# Reshaping a minibinder for a sugar transporter subunit

The surface this binder covers is a patchwork of helices, loops and a little strand, with oily side chains set among charged and polar ones. It belongs to PTS sugar transporter subunit IIA from Lactobacillaceae, and a 72-residue minibinder meets it mainly with its second and third helices. Nothing here has been made or tested; all structures and binding effects are computed.

The target sequence: MSNEVLLKDCVLVDLNVSPAEKNAALKEISNQLGNALSVPATQIEEGLLKREEEGTTGFTDGFAIPHTQVPDLKDVRIGVVTFENSIAWESLDGQDIEIAIVLLTPQAEGNQEHLKLLSLLSRKLMNEDFVKEIKENKHNQDALFDLIAEIVNK

The starting binder: MSFYVDPKLSQEVYDEAFELASKYARKAKKKGLSPKEIREKVKKVYYFLVILYEDAKDDPDAREFIRELLNQ

The predicted pose of the binder on its target:
Amino acid sequence: MSNEVLLKDCVLVDLNVSPAEKNAALKEISNQLGNALSVPATQIEEGLLKREEEGTTGFTDGFAIPHTQVPDLKDVRIGVVTFENSIAWESLDGQDIEIAIVLLTPQAEGNQEHLKLLSLLSRKLMNEDFVKEIKENKHNQDALFDLIAEIVNK
Amino acid sequence: MSFYVDPKLSQEVYDEAFELASKYARKAKKKGLSPKEIREKVKKVYYFLVILYEDAKDDPDAREFIRELLNQ
Repeated sequence: MSNEVLLKDCVLVDLNVSPAEKNAALKEISNQLGNALSVPATQIEEGLLKREEEGTTGFTDGFAIPHTQVPDLKDVRIGVVTFENSIAWESLDGQDIEIAIVLLTPQAEGNQEHLKLLSLLSRKLMNEDFVKEIKENKHNQDALFDLIAEIVNK
Repeated sequence: MSFYVDPKLSQEVYDEAFELASKYARKAKKKGLSPKEIREKVKKVYYFLVILYEDAKDDPDAREFIRELLNQ
């Protein structure tokens, strides 16, 4: 059994964020993932916000790929988050965000593992059928887990 | 100032996206993509490169690594 990058408890469906803005979303995401991963939420939040300051991680088709290294994290982890309402994220195509795929890497891993996984996810998000399937299942934790774990838990 | 990148100001990255999108179309054995479909694919690849290259901007080896990953 390979080391699991995506854990079921890190699939968060229908997150309610108010105001529906990027910083509020990242704070709530960090609280939920910090709890699920037993890592201080502030380490996740500070890293995600710092990365957003360097340039938006809002991609296309309502997807964002926020990512950061996390000091106390021991293994690479992914969060899959859907929102009850779309989130203002200053995305590159101007669309609000429906889904965030969060990539958290240990600080000791360096950039290569981070870039490998980010590149893999980026290529899948270019596939129109995959994007459609994720969106069709955005309220279904089990379906989202199965779809993304098949890609990242190998 | 925001790190938002105007696509027209990043012509080198746009040209890379065009080459990648063209390669992906050939690997999929697709013929007859409309000009609109081609532009949409190039735009998506460009946006990924903008995000990925922001992570690599102070590390030229990382930029080459990203190119290698995206070409496979």

Each design modifies the running best, initially the starting binder. Substituted residues are always the binder's. Because substitutions arrive together, explanations are inferences.

## 1. Positions 48, 65 and 70

Phe48, in helix 2, rests on the target's Phe59, Ser122, Leu125 and Met126. In helix 3, Phe65 meets the target's Gln112, Leu115 and Lys116, and Leu70 its Arg123. Do leucine in place of Phe48, histidine in place of Phe65 and glutamine in place of Leu70 leave binding intact?

No, they impair predicted binding. Leu48 loses Leu125 and Met126, His65 keeps only Gln112, and Gln70 just grazes Arg123. Thinner packing across both helices is a plausible cause.

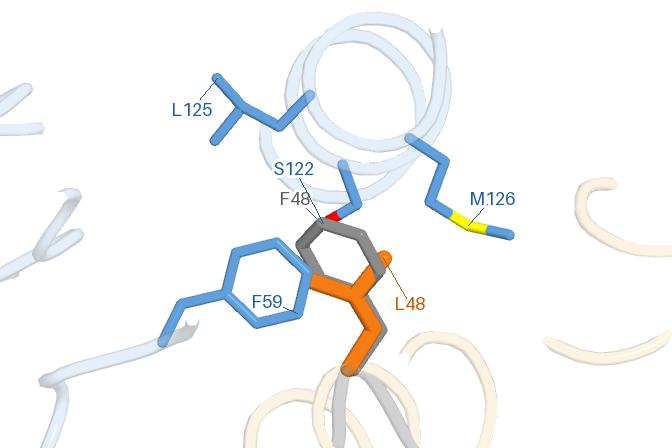
Leucine (orange) in place of Phe48 (gray), with the target's Phe59, Ser122, Leu125 and Met126 in blue. Throughout, dashed lines are the polar contacts of just the one model drawn; the text follows the consensus of the predictions, so the two can differ.

## 2. Positions 55 and 65

Asp55, in helix 2, forms a salt bridge with the target's Arg51 and a hydrogen bond with its His67. Would asparagine in place of Asp55, with aspartate in place of Phe65, be an upgrade?

No, a large predicted downgrade, with no reliable pose to inspect. Asparagine cannot form a salt bridge, and aspartate probably suits the target's oily Leu115 poorly.

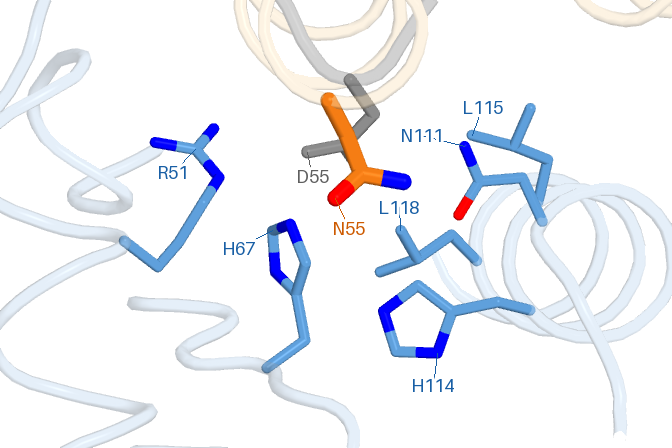
Asparagine in place of Asp55, near the target's Arg51 and His67.

## 3. Positions 51 and 69

Ile51, in helix 2, nestles against the target's Thr57, Phe59, Ile65 and Leu92. Leu69, in helix 3, lies on the target's Lys116 and Ser119. Should glycine in place of Ile51 and methionine in place of Leu69 bind worse than the running best?

Yes, worse in the prediction, and the pose is uncertain. Glycine probably leaves a hydrophobic hollow empty and may loosen the helix.

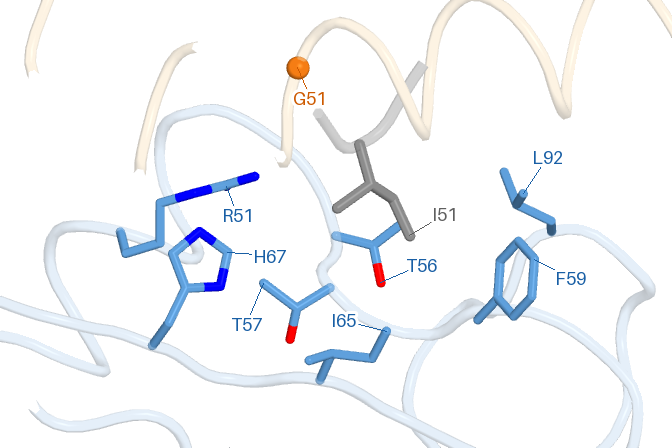
Glycine in place of Ile51, near the target's Thr57, Phe59, Ile65 and Leu92.

## 4. Positions 55 and 69

With leucine in place of the salt-bridging Asp55 and alanine in place of Leu69, which covers the target's Lys116 and Ser119, which way would binding move?

Sharply downward, the prediction says, with no dependable pose. Leucine offers the target's Arg51 and His67 no polar partner, and alanine has little to pack with.

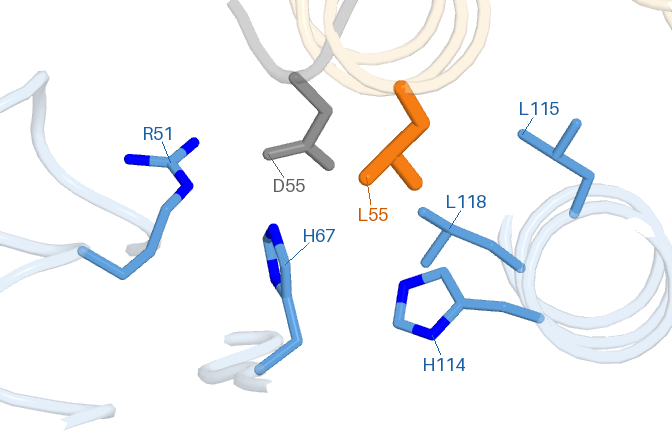
Leucine in place of Asp55, near the target's Arg51, His67 and His114.

## 5. Positions 12, 54 and 65

Glu12, in helix 1, has no steady target contact. The binder's Glu54, in helix 2, touches the target's Arg51 and the target's own Glu54, while Phe65 covers the target's Leu115. What happens with serine in place of Glu12, valine in place of Glu54 and leucine in place of Phe65?

Predicted binding improves, and this becomes the running best. Val54 and Leu65 keep their predecessors' packing partners, and Ser12 stays clear. Relief of the repulsion between the glutamates may outweigh contacts lost elsewhere.

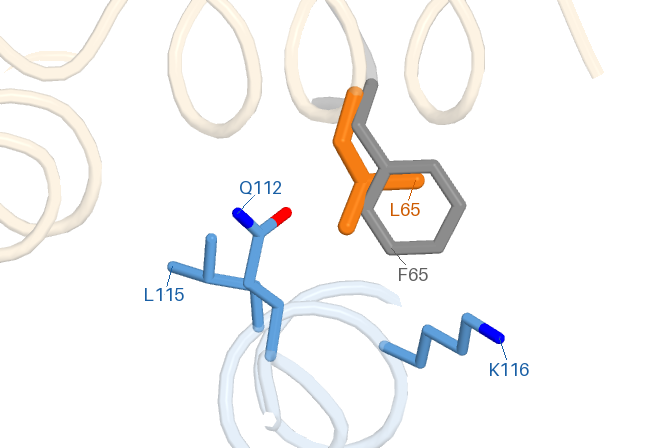
Leucine in place of Phe65, beside the target's Gln112, Leu115 and Lys116.

## 6. Positions 44 and 69

Lys44, in helix 2, forms a salt bridge with the target's Asp61, and Leu69 still covers the target's Lys116 and Ser119. How do histidine in place of Lys44 and aspartate in place of Leu69 compare with the running best?

They fall short in predicted affinity. His44 hydrogen-bonds to the target's Thr60 and Asp61, perhaps a poor trade for the charge pair, and Asp69 stops packing against Lys116.

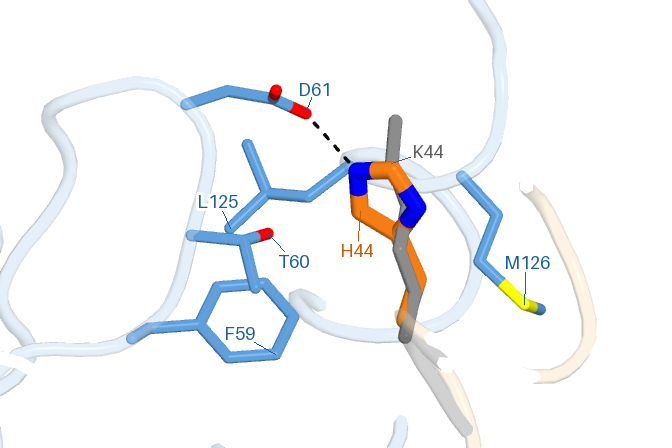
Histidine in place of Lys44, beside the target's Phe59, Thr60 and Asp61.

## 7. Positions 48 and 70

Phe48 now touches the target's Phe59, Ser119, Ser122 and Met126, while Leu70 only brushes its Arg123. Do alanine in place of Phe48 and phenylalanine in place of Leu70 leave binding intact?

Yes, and they improve predicted binding, so both carry forward. Ala48 keeps only Phe59, but Phe70 lies against Ser119 and Arg123, and Asp55 gains a hydrogen bond to the target's His114. Shifting bulk between the helices may let the binder sit better.

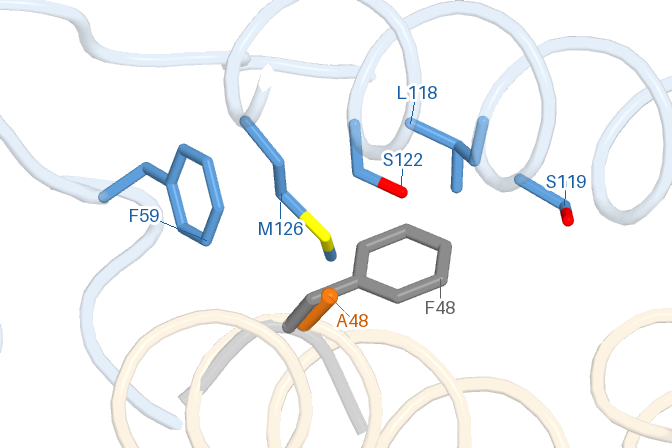
Alanine in place of Phe48, near the target's Phe59, Ser122 and Met126.

## 8. Positions 44 and 57

Lys44 pairs with the target's Asp61, and the loop residue Lys57 with the target's Glu54. Suppose we put valine in place of Lys44 and aspartate in place of Lys57. Is that an upgrade?

No, a predicted downgrade. Val44 packs against the target's Phe59, Thr60 and Met126, while Asp57 has no lasting contact. Losing both salt bridges is the likely cost.

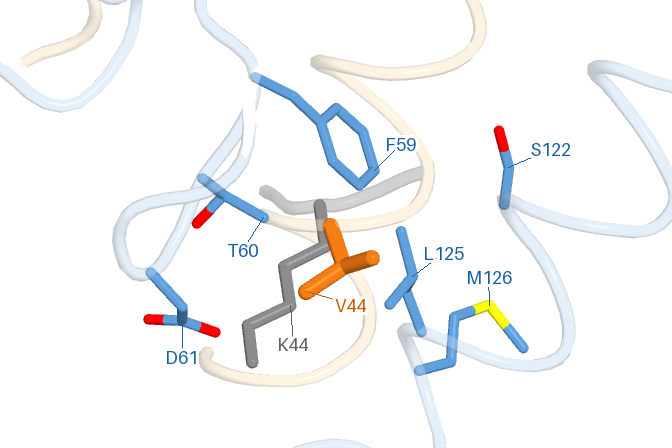
Valine in place of Lys44, near the target's Phe59, Thr60, Asp61 and Met126.

## 9. Positions 48, 54 and 70

Ala48 touches the target's Phe59, Val54 its Arg51 and Glu54, and Phe70 its Ser119 and Arg123. Should phenylalanine in place of Ala48, asparagine in place of Val54 and threonine in place of Phe70 bind worse?

Yes, predicted binding is weaker. Phe48 reaches much more of the target, and Asn54 bonds to the backbone of the target's Glu54. But Asn54 loses Arg51 and Thr70 hardly meets Arg123, which may matter more.

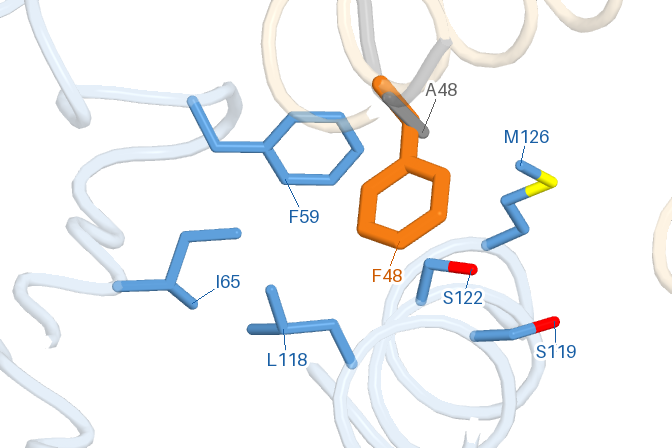
Phenylalanine in place of Ala48, among the target's Phe59, Ile65, Leu118 and Ser122.

## 10. Positions 48 and 51

Ala48 and Ile51 share the target's Phe59, and Ile51's backbone bonds to the target's Arg51. If the running best acquires lysine in place of Ala48 and phenylalanine in place of Ile51, where does binding go?

Downward, by prediction. Lys48 brings positive charge near the target's Arg123. Phe51 reaches the target's His67 and Leu118 but loses Phe59, Leu92 and the backbone bond, suggesting the ring fits poorly.

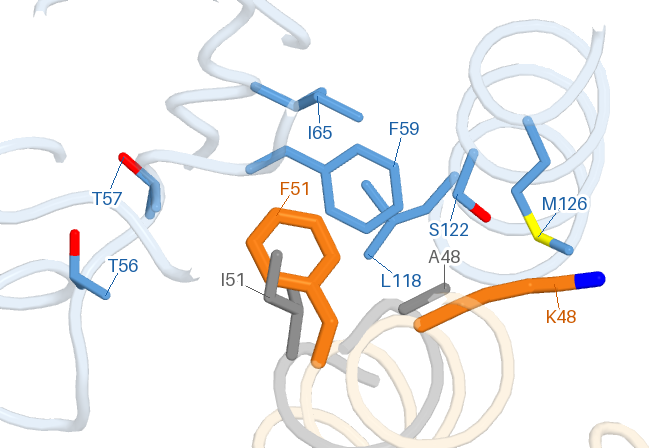
Phenylalanine in place of Ile51 and lysine in place of Ala48, near the target's Thr57, Phe59 and Leu118.

## 11. Positions 52 and 55

Leu52, in helix 2, lies against the target's Leu115, Leu118 and Ser119, while Asp55 engages the target's Arg51, His67 and His114. What happens with phenylalanine in place of Leu52 and glutamate in place of Asp55?

Predicted binding deteriorates badly. Glu55 keeps the salt bridge and hydrogen bonds, and Phe52 trades Leu115 for the target's Ser122. Crowding is possible, but the contacts do not explain so large a drop.

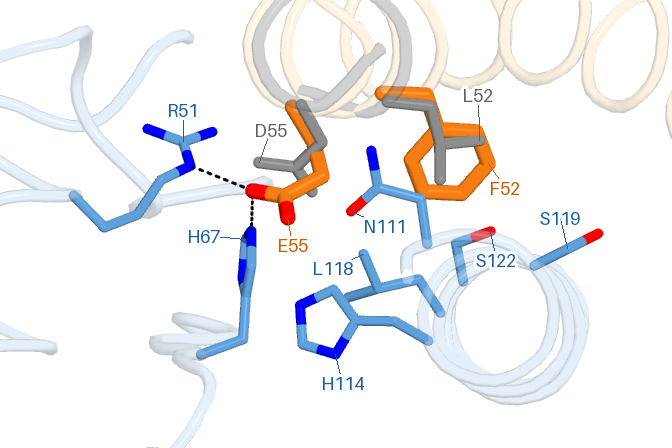
Glutamate in place of Asp55 and phenylalanine in place of Leu52, near the target's Arg51, His67, His114 and Leu118.

## 12. Positions 51 and 69

Ile51 fills the space by the target's Phe59 and Leu92, and Leu69 covers its Lys116 and Ser119. How do threonine in place of Ile51 and phenylalanine in place of Leu69 compare with the running best?

They fall far short in predicted affinity. Thr51 keeps the backbone bond but none of the packing, and Phe69 loses Lys116. Threonine is probably too small and polar for this spot.

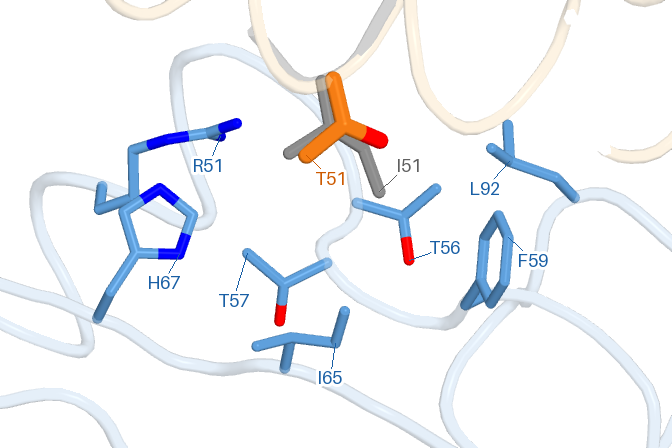
Threonine in place of Ile51, near the target's Arg51, Thr57, Phe59 and Leu92.

## 13. Positions 8, 47 and 55

Lys8, in helix 1, skims the target's Glu53. Tyr47, in helix 2, bonds to the backbone of the target's Leu92, and Asp55 pairs with the target's Arg51. Do tyrosine in place of Lys8, phenylalanine in place of Tyr47 and lysine in place of Asp55 leave binding intact?

No, they weaken predicted binding. Tyr8 makes no steady contact, Phe47 packs as before without the hydrogen bond, and Lys55 forfeits the salt bridge and histidine bonds. Those polar losses probably explain it.

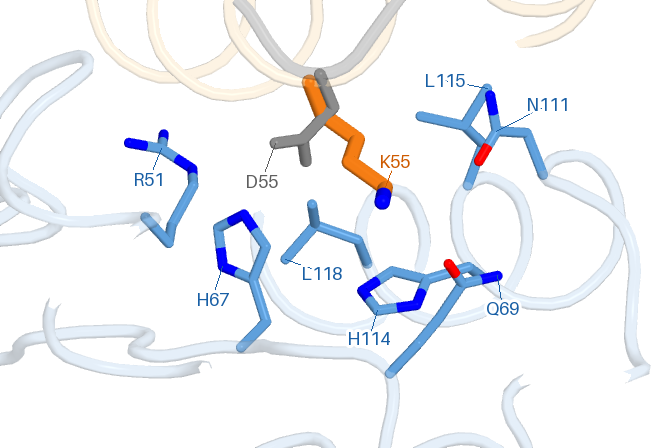
Lysine in place of Asp55, near the target's Arg51, His67 and His114.

## 14. Positions 55 and 70

Asp55 bonds to the target's Arg51, His67 and His114, and Phe70 leans on its Ser119 and Arg123. Would histidine in place of Asp55 and glutamate in place of Phe70 be an upgrade?

No, a steep predicted downgrade, without a trustworthy pose. Losing both the negative charge at 55 and the ring at 70 could be responsible.

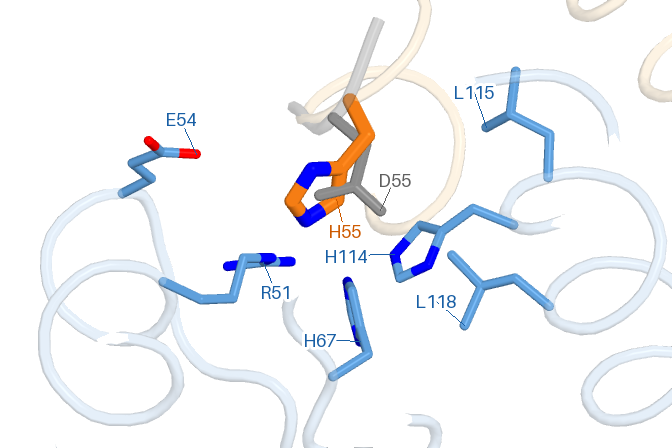
Histidine in place of Asp55, near the target's Arg51, His67 and His114.

## 15. Positions 53 and 62

Tyr53, in helix 2, has no steady target contact, and Ala62, in helix 3, grazes the target's Leu115. Should leucine in place of Tyr53 and aspartate in place of Ala62 bind worse?

No, they are predicted to bind better, giving a new running best. Leu53 stays clear, while Asp62 hydrogen-bonds to the target's Asn111 and Gln112, and the backbone of the binder's Asp61 also bonds to Gln112. Aspartate appears well matched to those amide-bearing residues.

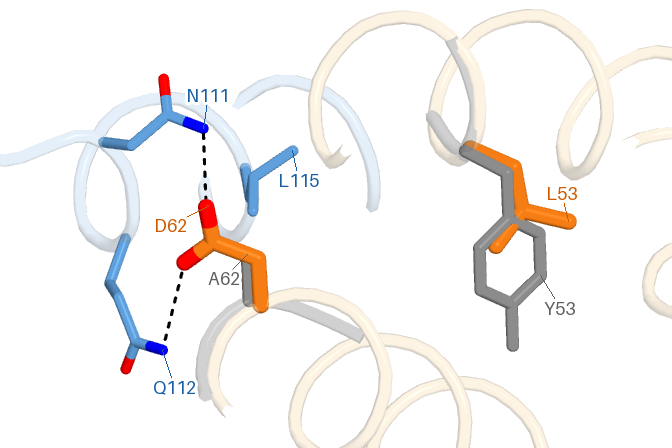
Aspartate in place of Ala62, from the design also carrying leucine in place of Tyr53, with the target's Asn111, Gln112 and Leu115.

## 16. Positions 51, 56 and 61

Ile51 packs against the target's Thr57, Phe59 and Leu92. Ala56, in helix 2, brushes the target's Asn111, and the binder's Asp61, in helix 3, bonds to its Gln112. With tyrosine in place of Ile51, tyrosine in place of Ala56 and threonine in place of Asp61, which way does binding move?

Far downward in the prediction, and the pose becomes doubtful. The added rings may simply not fit.

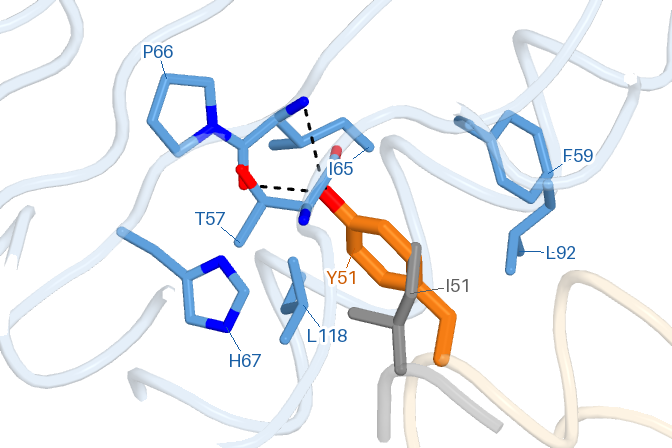
Tyrosine in place of Ile51, near the target's Phe59, Ile65, His67 and Leu92.

## 17. Positions 54 and 56

Val54 rests on the target's Arg51 and Glu54, and Ala56 skims its Asn111. What happens with alanine in place of Val54 and valine in place of Ala56?

Predicted binding declines. Ala54 scarcely reaches its partners. Val56 meets the target's Leu115, but Leu52 loses that contact and Asp55 loses a backbone bond to the target's Asn111, so the exchange seems unprofitable.

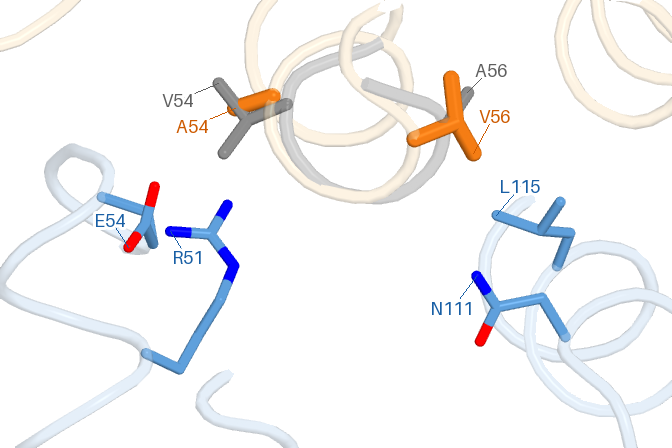
Alanine in place of Val54 and valine in place of Ala56, with the target's Arg51, Glu54, Asn111 and Leu115.

## 18. Positions 45 and 52

Val45, in helix 2, touches the target's Met126, and Leu52 its Leu115, Leu118 and Ser119. How do leucine in place of Val45 and valine in place of Leu52 compare with the running best?

They outperform it in predicted affinity and are kept. Leu45 still meets Met126 and Val52 keeps only Leu118, while the binder's Leu69 and Phe70 regain Ser119. A smaller residue at 52 may let helix 3 settle, though the mixed contact changes leave this uncertain.

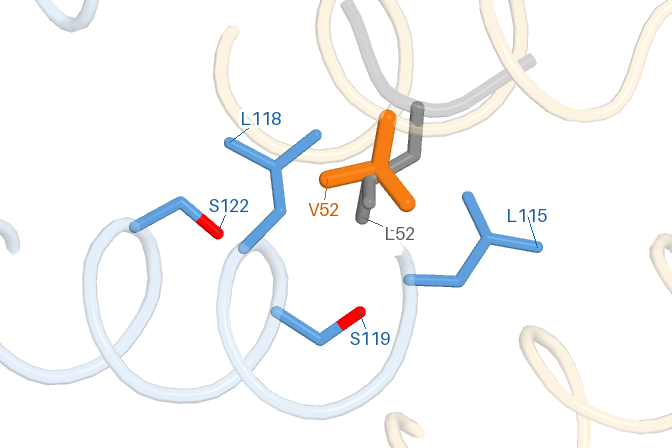
Valine in place of Leu52, near the target's Leu115, Leu118 and Ser119.

## What this target wants

Design 18 is the overall best, with a confidently modelled interface and predicted binding far better than the start. It carries Ser12, Leu45, Ala48, Val52, Leu53, Val54, Asp62, Leu65 and Phe70.

The final binder: MSFYVDPKLSQSVYDEAFELASKYARKAKKKGLSPKEIREKVKKLYYALVIVLVDAKDDPDDRELIRELFNQ

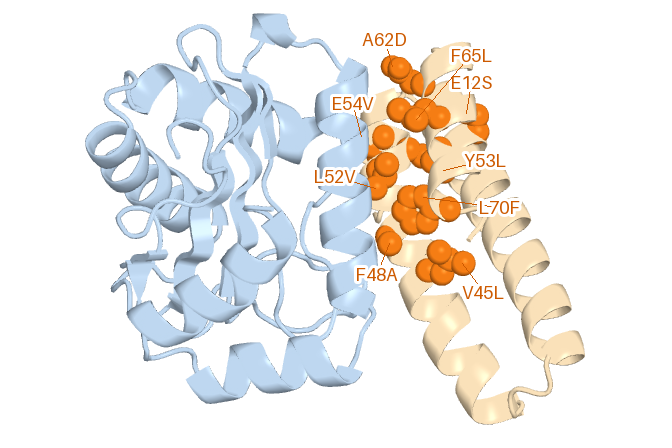
The final complex, with the target pale blue, the binder pale orange and side chains that differ from the start as orange spheres.

No substitution is tested alone, so these preferences remain inferences. On helix 2, the predictions favor Ile51 against the target's Thr57, Phe59 and Leu92, and Asp55 facing its Arg51 and His67. Every design replacing either fares worse. They also favor Tyr47 for its bond to the target's Leu92, compact Ala48, Val52 and Val54, and Leu45 on the target's Met126. Lys44 and Lys57 complement the target's Asp61 and Glu54.

On helix 3, the predictions favor Asp62 beside the target's Asn111 and Gln112, followed by hydrophobic Leu65, Ile66, Leu69 and Phe70 along the target helix running to Arg123.

They disfavor rings at binder positions 51 and 52, too little side chain at 51, polar residues at 65, 69 and 70, and like charges facing each other. Touching more of the target is not enough: the favored designs match each side chain's size and charge to its spot.